The target is a bacterial HTH hxlR-type domain-containing protein.

Target sequence: MNKSPGRWRRQPTPAAFVVLSDLLGRRWALRVIWELRGGALTFRALQAACGRISPSVLQARIHELSRLGIIERIPRLGYRLSASGEQLFLNLESLCDWAAGPEVAPKLKW

Starting nanobody (VHH), numbered sequentially rather than by an antibody scheme: EVQLLESGGGLVQPGGSLRLSCAASGFTISDEAMYWVRQAPGKGPEWVSTILSRSGKTYYADSVKGRFTISRDNSKNTLYLQMNSLRAEDTAVYYCAKLGFDEDGLLAYYRGQGTLVTVSS

Predicted starting complex, target first:
Amino acid sequence: MNKSPGRWRRQPTPAAFVVLSDLLGRRWALRVIWELRGGALTFRALQAACGRISPSVLQARIHELSRLGIIERIPRLGYRLSASGEQLFLNLESLCDWAAGPEVAPKLKW
Amino acid sequence: EVQLLESGGGLVQPGGSLRLSCAASGFTISDEAMYWVRQAPGKGPEWVSTILSRSGKTYYADSVKGRFTISRDNSKNTLYLQMNSLRAEDTAVYYCAKLGFDEDGLLAYYRGQGTLVTVSS
């Protein structure tokens, strides 16, 4: 395909929306964030806390969250939420607060 | 492993009071939103009250507002429901619950076995 002089180039989809949509929609991603809320966990402790997650899936989620700066490795202690990850967790907690309140909680199948 | 054990139910006259307890183990109760849910005879489960994890903010179903109070004692890892001005309509099995993730990473509830509250003359 020949390119014409003076063409417009398409702008990429806003990265923040793509990243947020993909990350939060991946299985186990929210679970990993959740299990780190109380402090650092080793890989095996995090795997055990998450349940039946396979080692390869957990490694992928750790890689993805680390690349986004949401979790960080602490030598000998394992993984913890970064400062950015703590802020993300607080935002997710606010959404959970809404879901736990009178607008949503009565409608859940308890 | 997570466990929730409700206690404090019993027979009480209308207008009376009861305090329910939910002893939690396997997690720290202040780290999670906790719920009271009840199931009256022949009916489905009904949300009663929530206490939020960090803020401790509380919410109540309209049917119990002003009469019931949810609280927790973090040193005992225990959730409470103080029930005052009880009515016949409050007769139910009461469960404490938490929302979480199951072994397959899906959202799920954990409920205890429940404690029976009967409000009758």

Every structure and outcome here is computed, and none has been measured.

## Trial 1: G105N

The replacement G105N adds a side chain in CDR3, where the glycine only grazes target R27, W28 and R31. Predicted binding is stronger, and N105 is carried forward. The asparagine packs against target W28 and R31 and hydrogen-bonds to R31. Filling this space with a small polar group probably outweighs the loss, elsewhere, of the salt bridge from binder E32 to target R37.

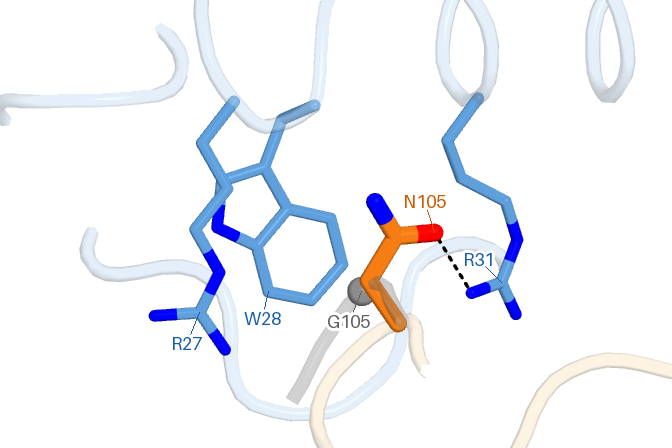
G105N beside target R27, W28 and R31, with the old residue in gray, the new side chain in orange and target residues in blue. Throughout, dashed lines are the polar contacts of just the one model drawn; only those that persist from model to model count as bonds in the text.

## Trial 2: Y59F

Binder Y59, in CDR2, lies against the target loop at G101 and P102, and Y59F removes its hydroxyl. The prediction is essentially unchanged, so tyrosine stays. Phenylalanine covers the same residues, which suggests that the ring does the work.

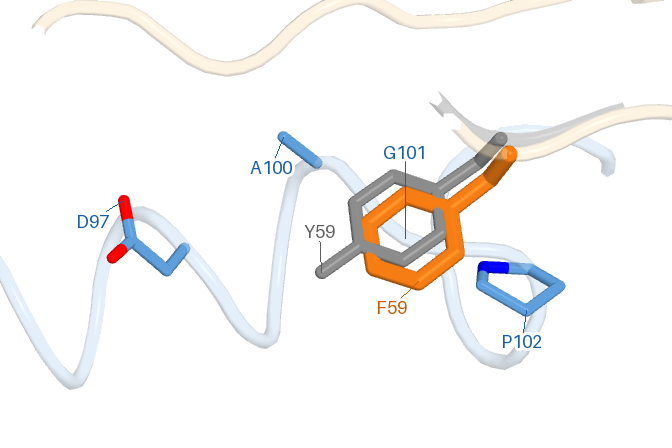
Y59F with target D97, A100, G101 and P102.

## Trial 3: I29F, R54S and F101W

I29F changes a CDR1 residue with no persistent target contact, R54S removes a CDR2 salt bridge to target E93, and F101W enlarges a CDR3 ring resting on target R31 and W34. The combination comes out ahead in the prediction, and all three are kept.

Binder F29 still makes no lasting contact, S54 only brushes target E93, and W101 keeps the phenylalanine's partners. Binder D31 gains a salt bridge to target R37, while binder N105 lets go of target R31. A broader ring against arginine and tryptophan is a plausible source of the gain, but no replacement can be credited individually.

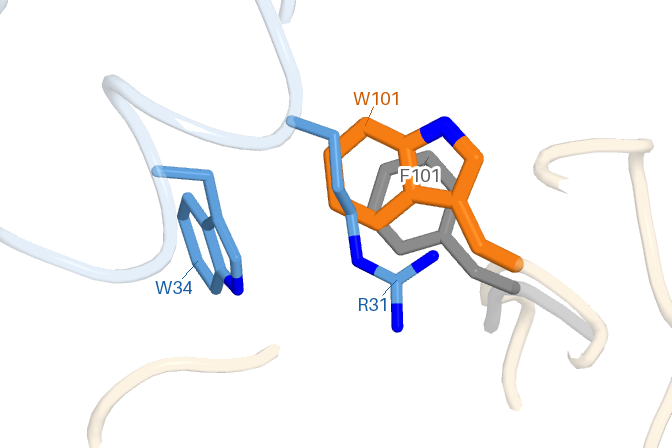
F101W against target R31 and W34.

## Trial 4: N105H

In the best design so far, binder N105 packs against target W28, and N105H trades its amide for an imidazole. This variant is predicted to bind far worse and is dropped. Histidine touches both target W28 and R31, so the contacts alone do not explain the loss. The ring may be too bulky for this part of CDR3.

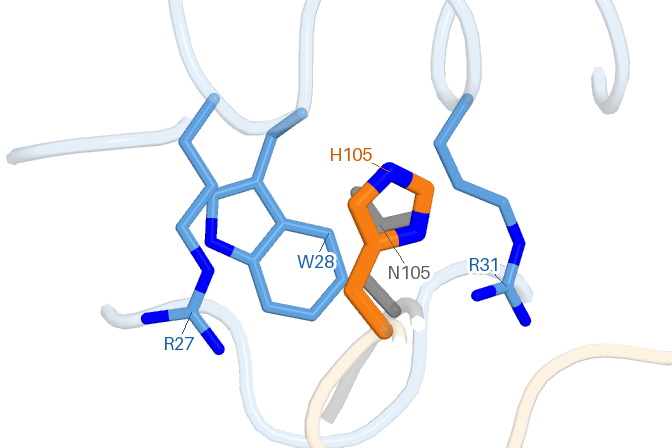
N105H near target R27, W28 and R31.

## Trial 5: L52R, W101E and E103W

L52R puts a charge on the CDR2 residue lying against target D97. In CDR3, W101E replaces the ring on target R31 and W34, and E103W replaces a glutamate that holds target R52 through packing, a salt bridge and a backbone hydrogen bond. Predicted binding is much weaker, and none is kept. The binder cannot be placed reliably, leaving no new contacts to read. Losing aromatic packing and a charge pair together could be responsible, though the effects cannot be separated.

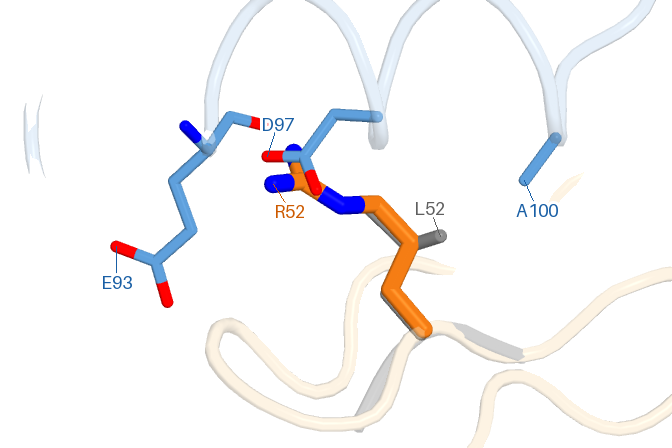
L52R, with the variant laid onto the earlier design's pose, near target E93, D97 and A100.

## Trial 6: Y109T

Y109T shrinks a CDR3 residue that lies along target L108, K109 and W110 and hydrogen-bonds to the K109 backbone. The replacement is predicted to be tolerated, without a gain, and tyrosine remains. Threonine preserves the hydrogen bond and the contact with target W110, so the rest of the ring's packing appears dispensable.

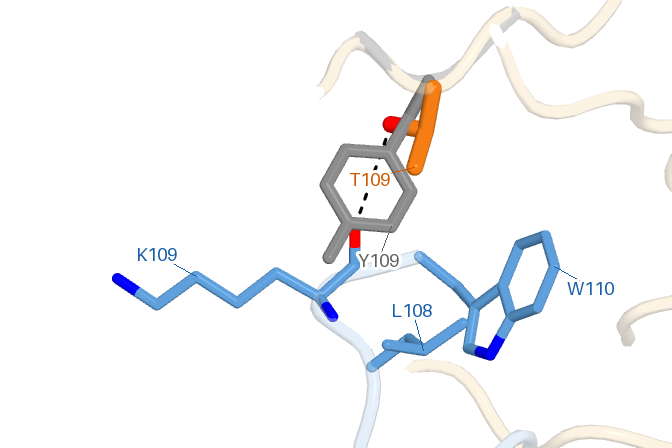
Y109T alongside target L108, K109 and W110.

## Trial 7: S54Q

Binder S54, in CDR2, scarcely reaches target E93, and S54Q gives it a longer polar side chain. Predicted binding stays about level, and serine is retained. Glutamine makes the same marginal contact, so its extra length seems to find nothing to hold.

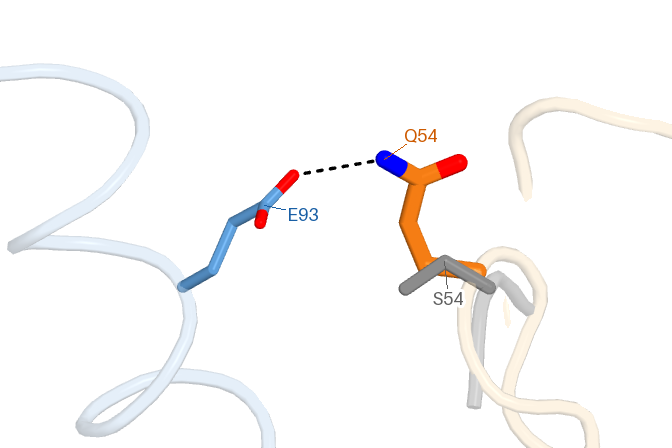
S54Q next to target E93.

## Trial 8: Y59L

Y59L exchanges the CDR2 ring over target G101 and P102 for a branched aliphatic group. The variant falls far behind in the prediction and is set aside. No dependable binding pose emerges. Since phenylalanine is tolerated here, hydrophobicity alone seems insufficient, and a flat ring probably fits better over the exposed glycine backbone and the proline.

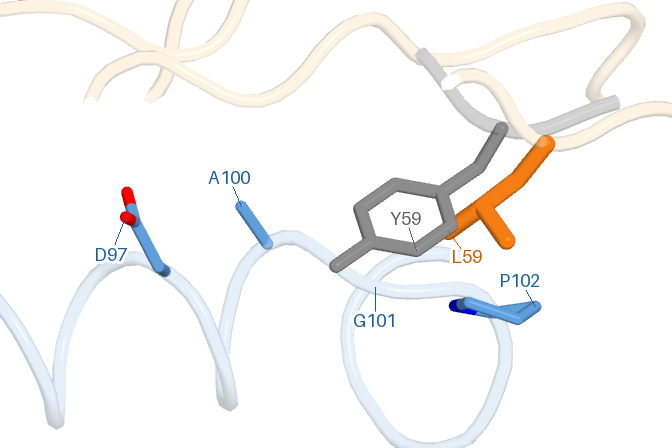
Y59L with target D97, A100, G101 and P102.

## Trial 9: L52K, S54R and Y59L

These replacements all fall in CDR2: L52K at the contact with target D97, S54R at the glancing contact with target E93, and Y59L over target G101 and P102. Together they are predicted to be severely damaging and are discarded. The binder's placement is again uncertain. Y59L does comparable harm alone, so the result says little about the added positive charges.

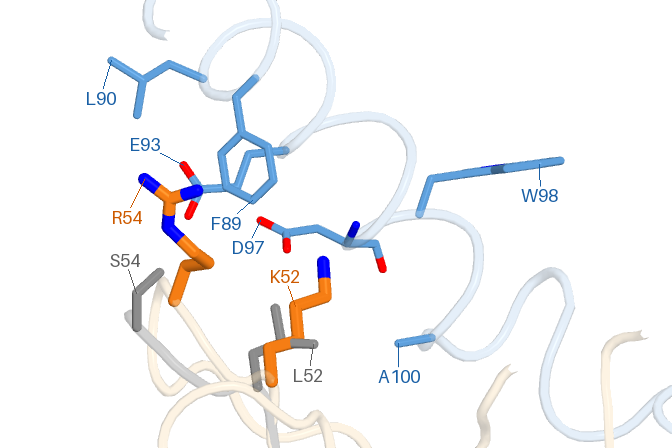
S54R and L52K, with the variant laid onto the earlier design's pose, near target residues including E93, D97 and A100.

## Trial 10: Y59F

Y59F removes the hydroxyl from the ring on target G101 and P102, now in the design carrying the replacements from trial 3. There is no appreciable change in predicted binding, and Y59 stays. Phenylalanine keeps the same packing, further evidence that the hydroxyl contributes little.

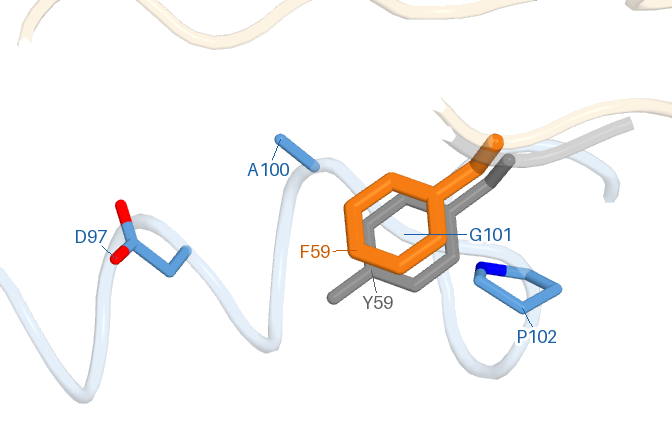
Y59F beside target D97, A100, G101 and P102.

## Trial 11: Y59R

Y59R puts a long, charged side chain in place of the ring covering target G101 and P102. This design is predicted to bind much more weakly and is not kept.

The pose shifts, and the arginine forms a salt bridge with target D97. Binder T50 also packs against and hydrogen-bonds to D97, and binder E32 takes over target R37 from binder D31. Meanwhile, binder Y35 loses target W110 and binder W47 loses target A105. The new polar contacts apparently cannot repay the disturbed packing along the target's C-terminal stretch.

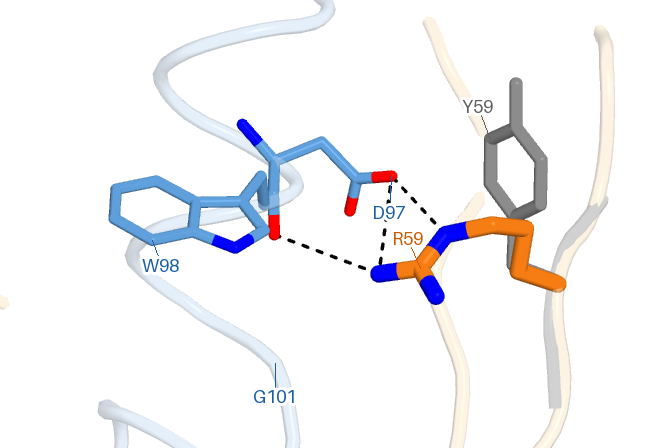
Y59R, with the old binder laid onto the new pose, near target D97, W98 and G101.

## Trial 12: L52V

L52V shortens the CDR2 side chain that rests on target D97, in a helix. The replacement is predicted to be advantageous and joins the best design so far. Valine still touches D97, and binder Y59 now reaches target A100 as well. The smaller residue may let CDR2 settle closer to the helix.

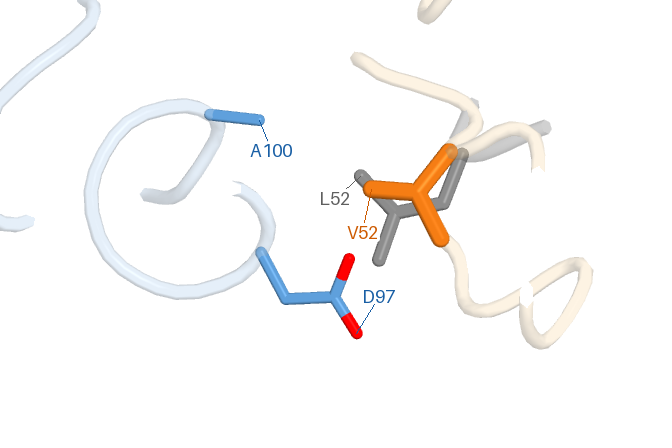
L52V facing target D97 and A100.

## Trial 13: D104P

Binder D104, in CDR3, packs and forms a salt bridge with target R52, while its backbone hydrogen-bonds to target R27. With D104P, predicted binding is far weaker, so aspartate stays.

Proline lies against target R27 and W28, but the aspartate's polar contacts are gone. So are the backbone hydrogen bonds from binder D102 to target R31 and from binder E103 to target R52, along with binder Y35's contact with target A100. Besides removing a charge, proline's constrained backbone probably reshapes the loop.

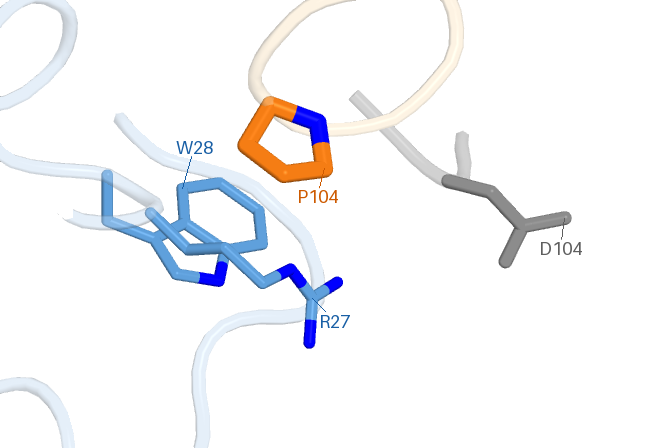
D104P, with the old binder laid onto the new pose, beside target R27 and W28.

## Trial 14: N105Q

In the best design so far, binder N105 touches target W28 and once more hydrogen-bonds to target R31. N105Q lengthens it by a methylene. The variant comes out far behind in the prediction and is dropped. Glutamine keeps W28 but misses the hydrogen bond; binder D102 also loses its backbone bond to R31, and binder Y35 leaves target A100. The amide seems to fit only at asparagine's shorter reach.

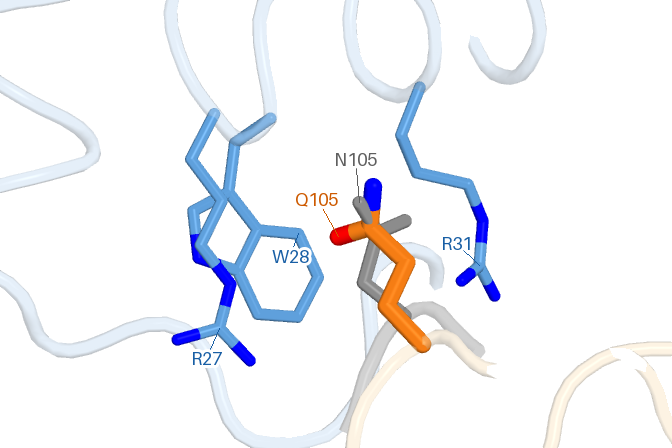
N105Q among target R27, W28 and R31.

## Trial 15: E103G

E103G removes a CDR3 side chain that lies against target R52, at a point where the two backbones also hydrogen-bond. The design is predicted to bind worse, and glutamate is retained. Glycine keeps the backbone bond but loses the packing. Although binder N105 gains packing against target R31, binder D102 loses its bond to that arginine and binder Y35 loses target A100. A more flexible loop with less to hold target R52 is the likely cost.

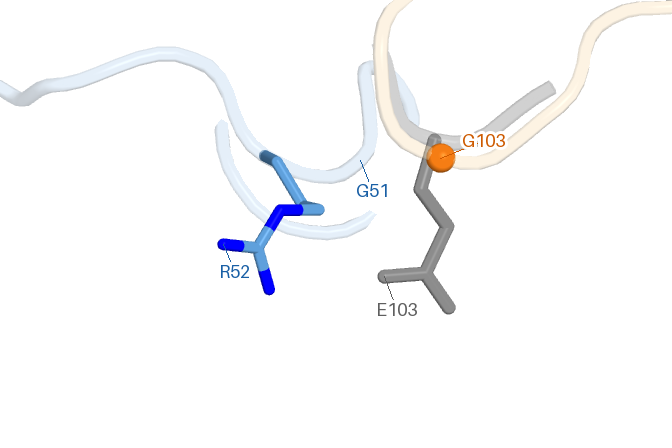
E103G next to target G51 and R52.

## Trial 16: Y59R

Y59R is now made alongside V52, where the binder's tyrosine covers target A100, G101 and P102. Predicted binding weakens sharply, and the replacement is discarded. This time there is no trustworthy pose to inspect, but the result agrees with a need for an aromatic ring here.

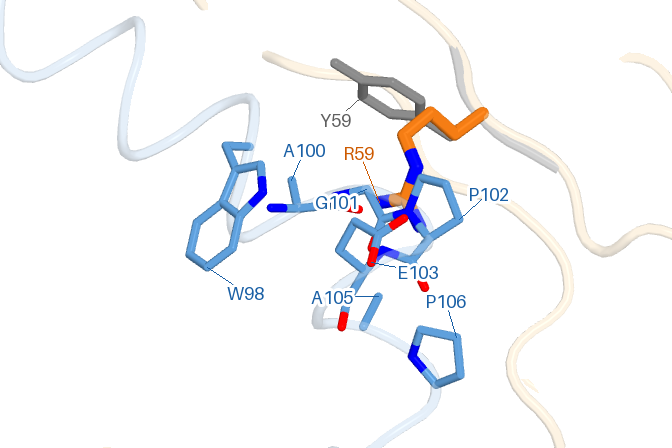
Y59R, with the variant laid onto the earlier design's pose, near target residues including A100, G101 and P102.

## Trial 17: S54H

S54H places an imidazole where the CDR2 serine just skims target E93. The two designs come out about even in the prediction, so serine stays. Histidine does pack against E93, but this closer contact seems to be worth little, in keeping with the indifference to glutamine.

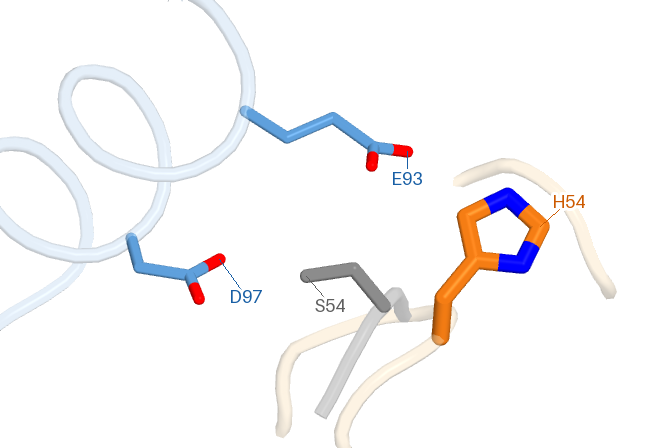
S54H near target E93 and D97.

## Trial 18: T28Y, E103D and N105Y

T28Y enlarges a CDR1 residue that lightly touches target R37. In CDR3, E103D shortens the glutamate on target R52, and N105Y puts a large ring at the contact with target W28 and R31. The set is predicted to bind far more weakly and is not carried forward.

Binder Y28 finds no stable partner. Binder D103 makes a salt bridge and a backbone hydrogen bond with target R52, while Y105 packs against target R27, W28 and R52 and bonds to the R52 backbone. However, binder W101 and D102 both lose target R31, and binder Y35 loses target A100. Bulk at position 105 is a reasonable suspect, given histidine and glutamine, but this trial does not isolate it.

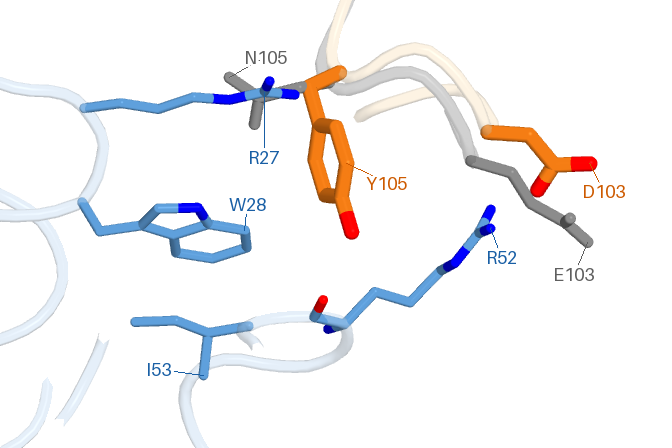
N105Y and E103D, with the old binder laid onto the new pose, beside target R27, W28, R52 and I53.

## Trial 19: L99I

Binder L99, near the start of CDR3, sits against target W110, and L99I moves its branch point. The replacement is predicted to be roughly neutral, and leucine remains. Isoleucine also packs against W110, suggesting that either hydrophobic shape will serve.

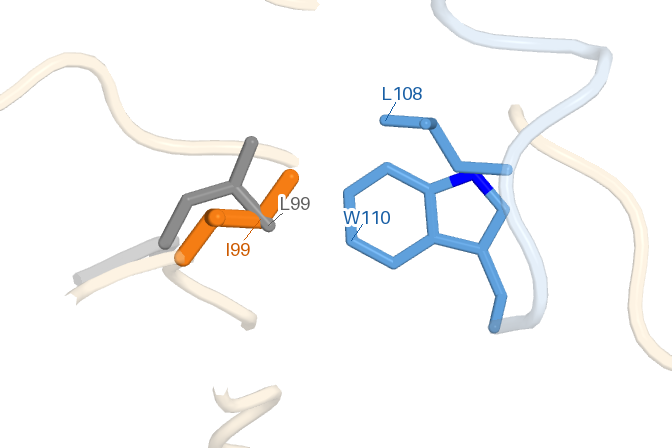
L99I with target L108 and W110.

## What the predictions favor

The best design overall carries I29F, L52V, R54S, F101W and G105N. It is predicted to bind much more tightly than the starting nanobody, with moderate confidence in the modelled interface.

Final sequence: EVQLLESGGGLVQPGGSLRLSCAASGFTFSDEAMYWVRQAPGKGPEWVSTIVSSSGKTYYADSVKGRFTISRDNSKNTLYLQMNSLRAEDTAVYYCAKLGWDEDNLLAYYRGQGTLVTVSS

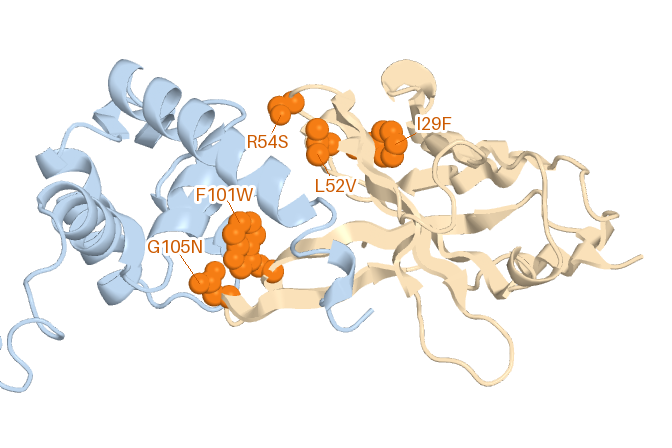
The whole final complex, with the target in pale blue, the binder in pale orange and side chains that differ from the start as orange spheres.

Against the target's arginine- and tryptophan-rich surface, the predictions favor a CDR3 with a large aromatic at 101 for target R31 and W34, acidic residues at 103 and 104 for target R52, and a compact asparagine at 105 for target W28 and R31. The loop's backbone bonds to target R27, R31 and R52, so its shape probably matters as much as its side chains. Binder D31 adds a salt bridge to target R37.

Along the target's C-terminal stretch, they favor a small hydrophobic valine at binder position 52 and tyrosine or phenylalanine at 59. Binder Y35, V37, P45, W47 and A97 surround target W110, and binder T50 holds target A100, though none of these is varied. Binder positions 54, 99 and 109 allow some latitude.

The predictions argue against leucine or arginine at binder position 59, glycine at 103, proline at 104 and side chains larger than asparagine at 105. They also disfavor gaining a salt bridge or extra local packing at the expense of the wider fit.